# Fitting an antibody to a basic patch on a B5 domain-containing protein

Arginine and lysine pose an awkward chemical problem: each carries a water-loving positive charge at the end of a greasy stalk. Our site on a B5 domain-containing protein mixes these side chains with valines, a tyrosine and exposed backbone, mostly along β-strands. A binder has to decide what to offer each of them.

Target sequence: MHKLPSITPQKVIRILERKGFVVDRAKGSHRIYYHSKGGRRVVIPYHRKDLPKGTLMEILKQASIDKEELVKLL

Starting antibody Fv: VH: QVQLVQSGAEVKKPGASVKVSCKASGYDFTKLIIHWVRQAPGQGLEWMGYIFAINGYASYHQNFKDRVTMTRDTSISTAYMELSRLRSDDTAVYYCAREYSNYEKDEYSVIWGQGTTVTVSS VL: DIVMSQSPSSLSASVGDRVTITCKSSQSLDLPGVDDDFLAWYQQKPGKSPKLLIYWADERASGVPDRFSGSGSGTDFTLTISSLQPEDFATYYCQQYDLDWTFGQGTKLEIK

In silico complex, binder last:
């Protein structure tokens, strides 16, 4: 079982963009991305600190990215 | 600055097709989602669908899915909406629109094209 | 499909009046985890493109006067104009704007 990395929202966003997520939509400190083939929404808190592990897991679930894929894309 | 400029007015006969263009400027076109909305004379706004500029994936409202095609040409930053088998009740102003966020100012807006009048008459 | 219903369909008012327009969605517009709703309000004048007034149910768009305010959550939303000005006579639309969009049927605000 791989340990979740410590990762910033900015790095996660770059991974999402490589996976085909787009959209220029914001709400306060959050950014909202949609997959370019529709249907899948990901909500990212946008700040400078590493994401809490629970938040990272939820983002990965929304994006359909597993832990092994995340590690390879770092 | 971010702008959407649409093609000019069209007059069509029933059964024909129309293709409206929407040229984007002032932002990376491949990151855009372009929405299409029409408005018949004296009527409300009717959403038709969207297209993702990055890969051309489009999704259409059920009322249009058999007659509408949305495409884009990334080399000229232009989205297109084509409506086929036109009827007189397709007479409307057709708009393209996209969302725009200014993250530094924490501001959100929607940028609309100027509209393209399509008239369908015998 | 989400249905957006506005009330009233038309309204006559005088300069200086306080006006309230309501919008009801057939489904909750709440975005889990953000504590807000995918609801916007637009103003449209004849021959012009729609102009965004309010997004996230209660946030004013840039350049929109303080007399415009939005409120509500879930399925019930309200646009309020606290003191009508001559330039406010227009048609107003609510909108849900997740990835798919749905507009209300509009409310025409006319001078009395």

All structures and binding effects here are predicted by computation, not measured. Antibody residues carry H: for the heavy chain or L: for the light chain, and are numbered sequentially along each. Unprefixed residues belong to the target. Each mutant is compared with the parent sequence, meaning the best design so far.

## Around Y34, S36 and R41

Problem: H:S101 hydrogen-bonds to the backbone of D24 and A26, while L:L99 rests against Y34 and G38. Which way does H:S101F + L:L99Y shift affinity?

Solution: Downward; predicted affinity drops sharply. No reliable binding pose emerges. Lost hydrogen bonds or crowding by the new rings could be responsible, but the two substitutions cannot be separated here.

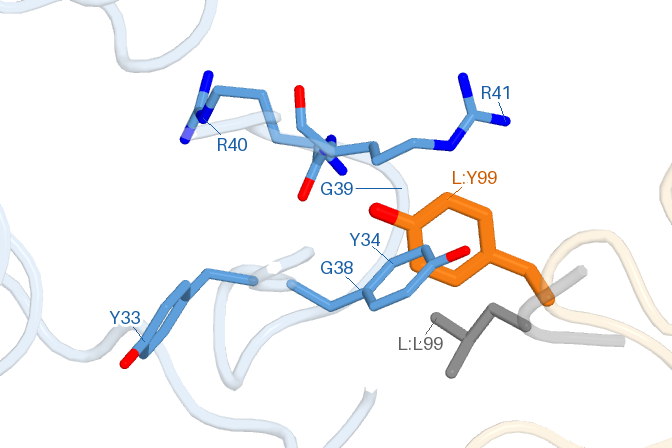
L:L99Y laid onto the parent pose near Y34, G38 and R41, with the old side chain gray, the new one orange and target residues blue. Dashes in these pictures mark polar contacts in a single prediction; only those that persist from model to model count as bonds in the text.

Problem: H:N55 hydrogen-bonds to the side chain and backbone of S36. L:D98 hydrogen-bonds to Y34 and forms a salt bridge with R41. Is H:N55F + L:D98A beneficial?

Solution: No, it is predicted to be highly detrimental. The mutant's placement is uncertain, but neither new side chain can make those polar bonds, which probably explains the loss.

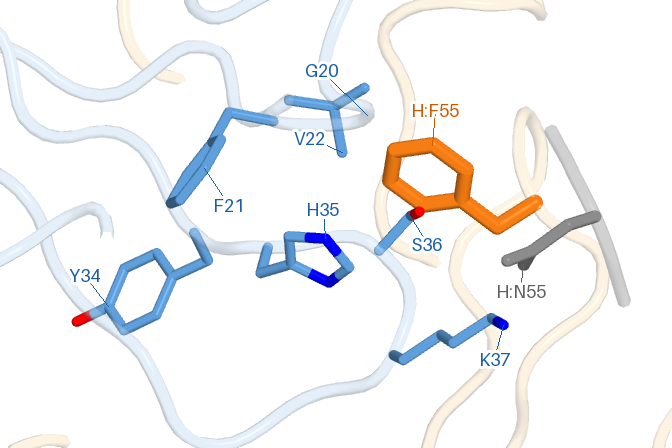
H:N55F laid onto the parent pose near H35, S36 and K37.

Problem: L:D36 pairs with the charge of K27, and L:D98 engages Y34 and R41. Would L:D36W + L:D98Y bind less well than the parent sequence?

Solution: Yes, far less well in the model, with no trustworthy contacts to inspect. Trading both carboxylates for bulky rings plausibly sacrifices charge pairing and fit together.

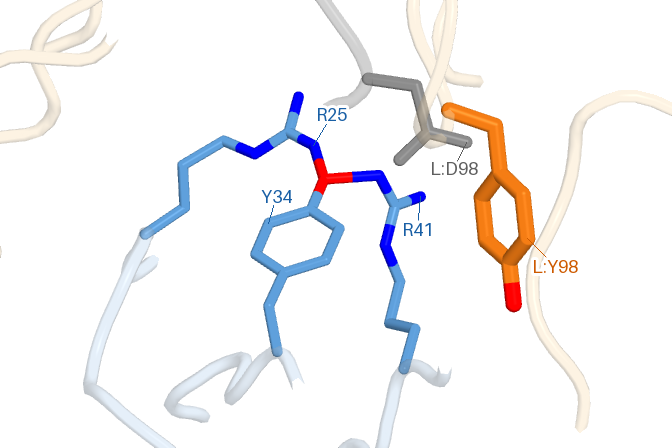
L:D98Y with target residues R25, Y34 and R41.

Problem: L:L31 lies against R41 and V43. In which direction does L:L31Y move affinity?

Solution: Downward; affinity is expected to drop. The geometry is unresolved, though tyrosine may be too long or rigid for the space leucine occupies.

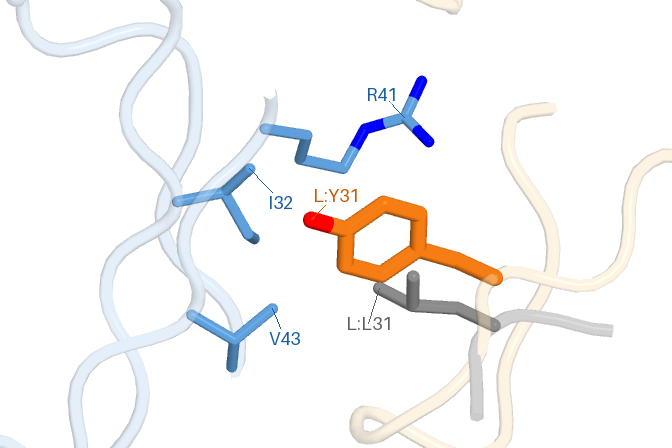
L:L31Y with target residues I32, R41 and V43.

Problem: H:N55 hydrogen-bonds to S36, and H:D106 touches G28. Can H:N55Y + H:D106S be regarded as beneficial?

Solution: No, computed binding suffers badly, and the complex cannot be placed with confidence. Both mutants with an aromatic at H:55 fare poorly, suggesting that the S36 bonds matter, although each carries another substitution.

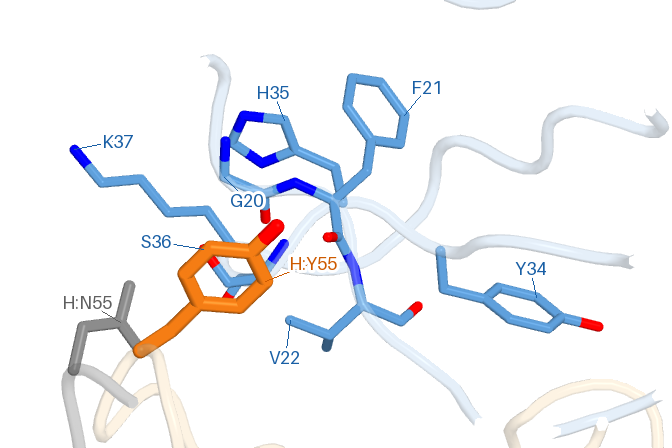
H:N55Y laid onto the parent pose near H35, S36 and K37.

Problem: H:F52 nestles among V22, Y34, H35, S36 and G38, while H:D106 meets G28. Would H:F52L + H:D106Y weaken binding?

Solution: Yes, predicted binding is much weaker, so the starting design remains the parent sequence. Without a dependable structure, we can only infer that leucine underfills the phenylalanine's place, or that tyrosine crowds G28.

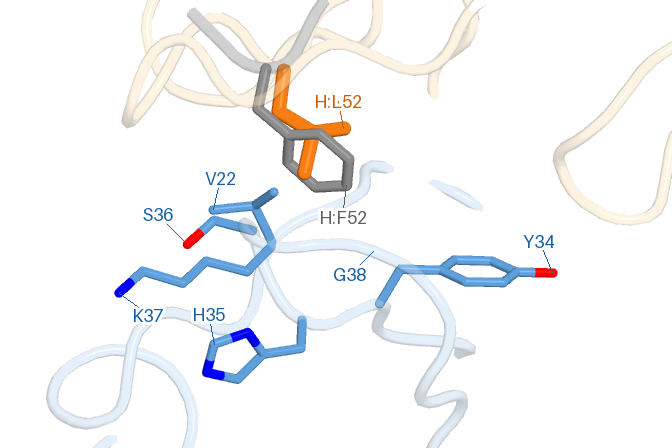
H:F52L laid onto the parent pose near V22, Y34, H35 and S36.

## Around R25, V43 and K27

Problem: H:E99 forms a salt bridge with R25. L:Y97 leans on the same arginine and hydrogen-bonds to it through its own backbone. Which way does H:E99I + L:Y97N shift affinity?

Solution: Upward; predicted affinity rises greatly, and this mutant becomes the parent sequence. H:I99 lies against R25, while L:N97 keeps the backbone bond and adds one from its side chain. H:Y108 also gains a hydrogen bond to R25, and H:S101 now presses against it, though contacts with A26, G28 and G38 are lost elsewhere. R25 may prefer nonpolar packing and neutral hydrogen-bond partners to a carboxylate that is costly to strip of water. The credit belongs to the pair.

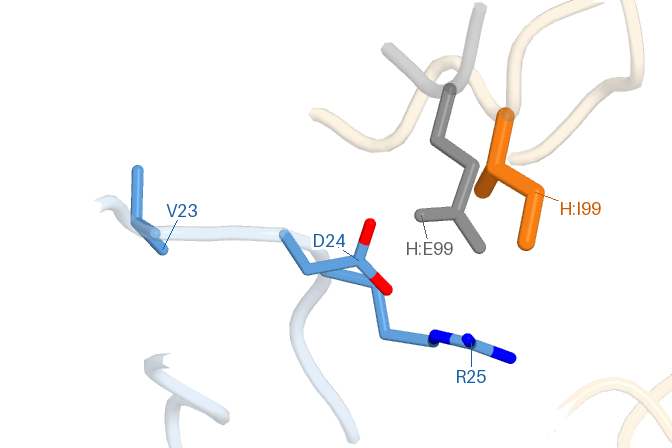
H:E99I with target residues V23, D24 and R25.

Problem: L:G33 only grazes the target's H30. Is L:G33Q beneficial for engaging the target?

Solution: Yes, modelled binding improves, and the substitution is carried forward. Glutamine reaches V43, while L:L31 loses contact with I32. The new side chain probably covers hydrophobic surface that glycine leaves open.

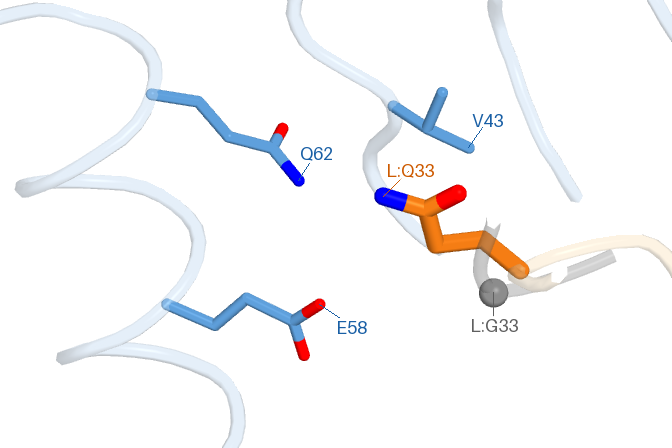
L:G33Q with target residues V43, E58 and Q62.

Problem: H:Y108 touches and hydrogen-bonds to R25, and L:D36 forms a salt bridge with K27. Would H:Y108L + L:D36S bind less well than the parent sequence?

Solution: No, it is predicted to bind better, and both substitutions are kept. H:L108 stays against R25, and L:S36 both touches and hydrogen-bonds to K27. H:D106 gains a bond to the G28 backbone, with added packing at V22 and Y34. Smaller side chains may let the loops settle closer, though neither substitution is tested alone.

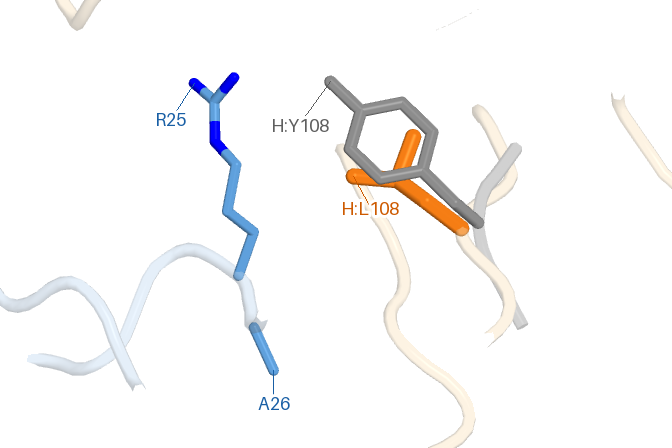
H:Y108L with target residues R25 and A26.

## The light-chain loops

Problem: L:D30, in CDR-L1, has no lasting contact with the target. In which direction does L:D30Y move affinity?

Solution: Neither; predicted affinity is about the same, and the parent sequence stays. Tyrosine finds no stable partner either, presumably because this position is too far from the target.

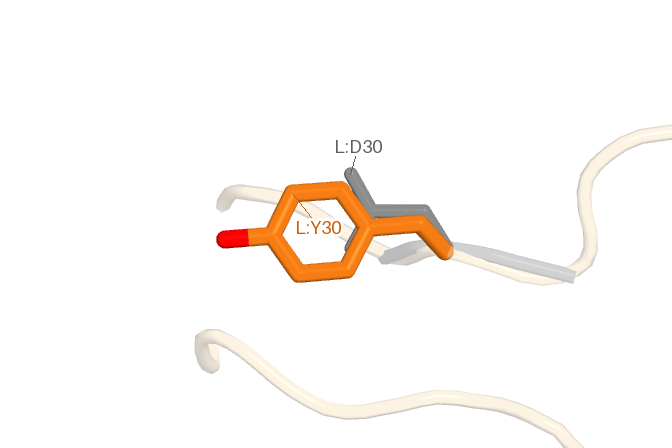
L:D30Y, with no target residue close enough to draw.

Problem: L:E59, in CDR-L2, forms a salt bridge with K27. Can L:E59D be considered beneficial?

Solution: No, it is computed to be inconsequential and is not kept. The salt bridge survives, although L:S36 loses its packing against K27. The flexible lysine can apparently reach either acid.

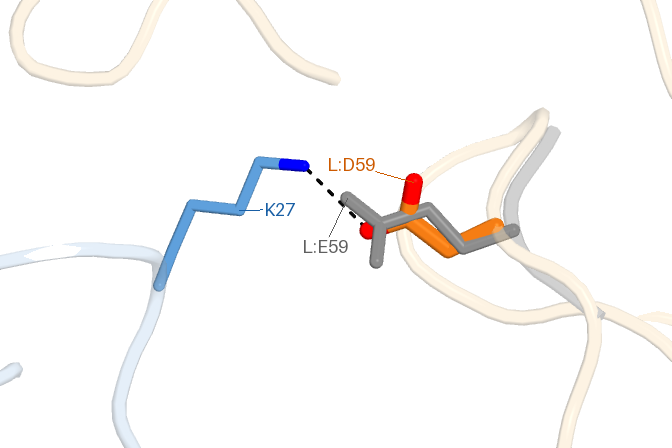
L:E59D with target residue K27.

Problem: L:D100, in CDR-L3, makes no consistent target contact. Would the charge-reversed L:D100K mutant bind less well?

Solution: No, it is expected to bind about as well, and the parent sequence stands. Lysine also lacks a steady partner. Elsewhere, L:L99 picks up G39 and H:N55 loses its bond to the S36 backbone. Charge seems to matter little at this position, even against a basic site.

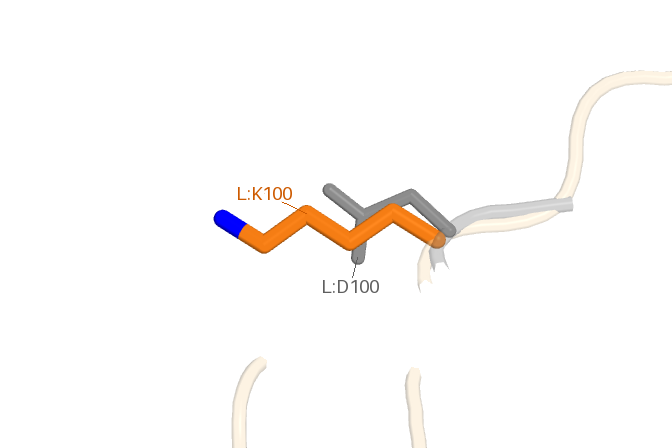
L:D100K, with no target residue near enough to show.

Problem: L:L31 still rests on R41 and V43. Which way does L:L31W shift affinity?

Solution: Downward; predicted affinity falls, so leucine stays. Tryptophan keeps those neighbours and adds I32, while L:Q33 gains a hydrogen bond to Q62. These contacts do not explain the decline. Since tyrosine also does worse here, large aromatics may strain the local fit.

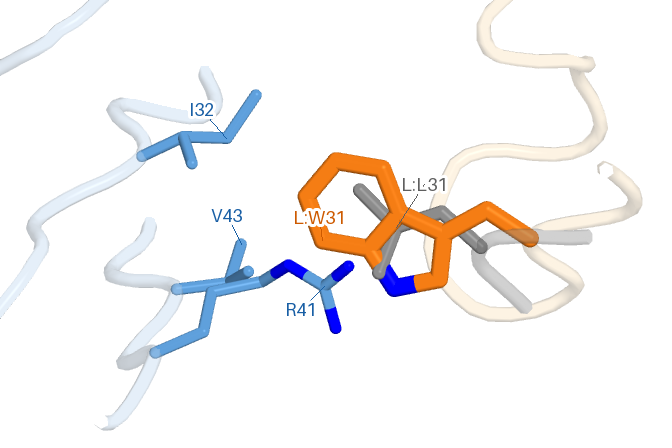
L:L31W with target residues I32, R41 and V43.

## CDR-H3 along A26 and R31

Problem: H:Y103 lies across A26 and R31. Is H:Y103T beneficial?

Solution: No, it makes little predicted difference and is not adopted. Threonine retains R31 but gives up A26, suggesting that the ring contributes little.

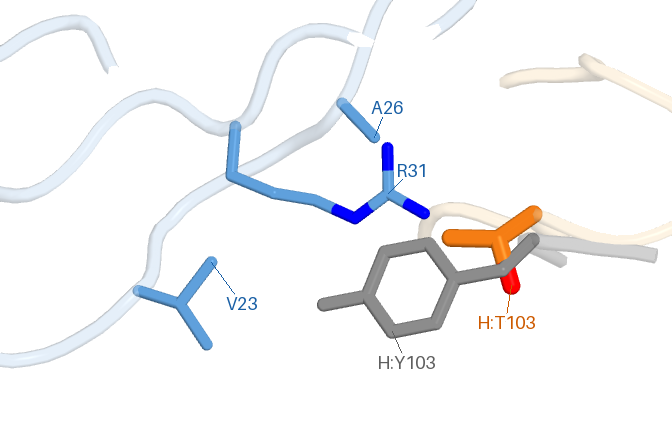
H:Y103T with target residues V23, A26 and R31.

Problem: H:S101 touches R25 and hydrogen-bonds to the A26 backbone, while L:Q33 covers V43. Would H:S101F + L:Q33T bind less well than the parent sequence?

Solution: No, about as well in the model, and the parent sequence is retained. H:F101 rests on R25 and A26 without the hydrogen bond, and L:T33 still reaches V43. Contacts with V22, K27 and G28 slip elsewhere, so gains and losses may cancel. This casts some suspicion on L:L99Y in the earlier H:S101F mutant, although the parent sequence has since changed.

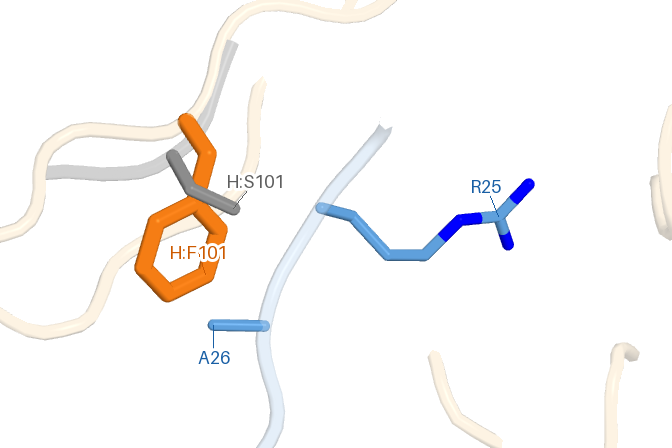
H:S101F with target residues R25 and A26.

## The whole interface

The best design carries H:E99I + H:Y108L + L:G33Q + L:D36S + L:Y97N. It is predicted to bind far better than the starting antibody, with a confidently modelled interface.

Final sequence: VH: QVQLVQSGAEVKKPGASVKVSCKASGYDFTKLIIHWVRQAPGQGLEWMGYIFAINGYASYHQNFKDRVTMTRDTSISTAYMELSRLRSDDTAVYYCARIYSNYEKDELSVIWGQGTTVTVSS VL: DIVMSQSPSSLSASVGDRVTITCKSSQSLDLPQVDSDFLAWYQQKPGKSPKLLIYWADERASGVPDRFSGSGSGTDFTLTISSLQPEDFATYYCQQNDLDWTFGQGTKLEIK

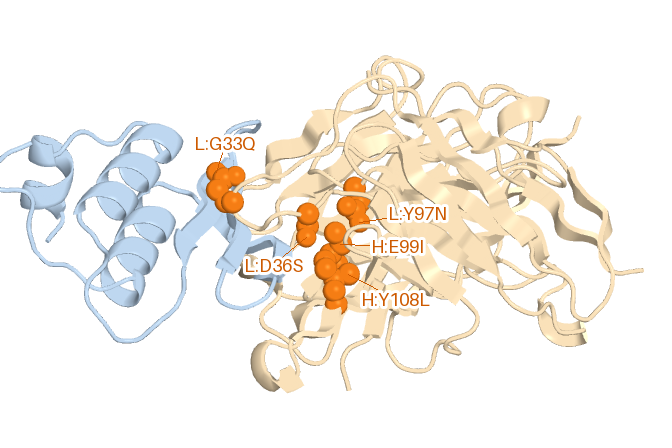
The final complex, with the target pale blue, the binder pale orange and side chains that differ from the start as orange spheres.

The predictions favor surrounding R25 with aliphatic side chains at H:99 and H:108 and a neutral hydrogen-bond partner at L:97. At K27, they favor a small polar residue at L:36 alongside either acid at L:59. The gains at both sites come from paired substitutions, so individual contributions remain uncertain. Over V43, single substitutions support leucine at L:31 and a side chain such as glutamine in place of glycine at L:33.

The models also favor keeping the aromatic H:F52 against V22 and Y34, the amide of H:N55 at S36, and the acidic L:D98 at Y34 and R41, again on paired evidence. They argue against large aromatics at L:31 and, more tentatively, at H:55 and L:98. Avoid assuming that every positive charge needs an acid: the favored design keeps salt bridges to K27 and R41, but holds R25 with packing and hydrogen bonds.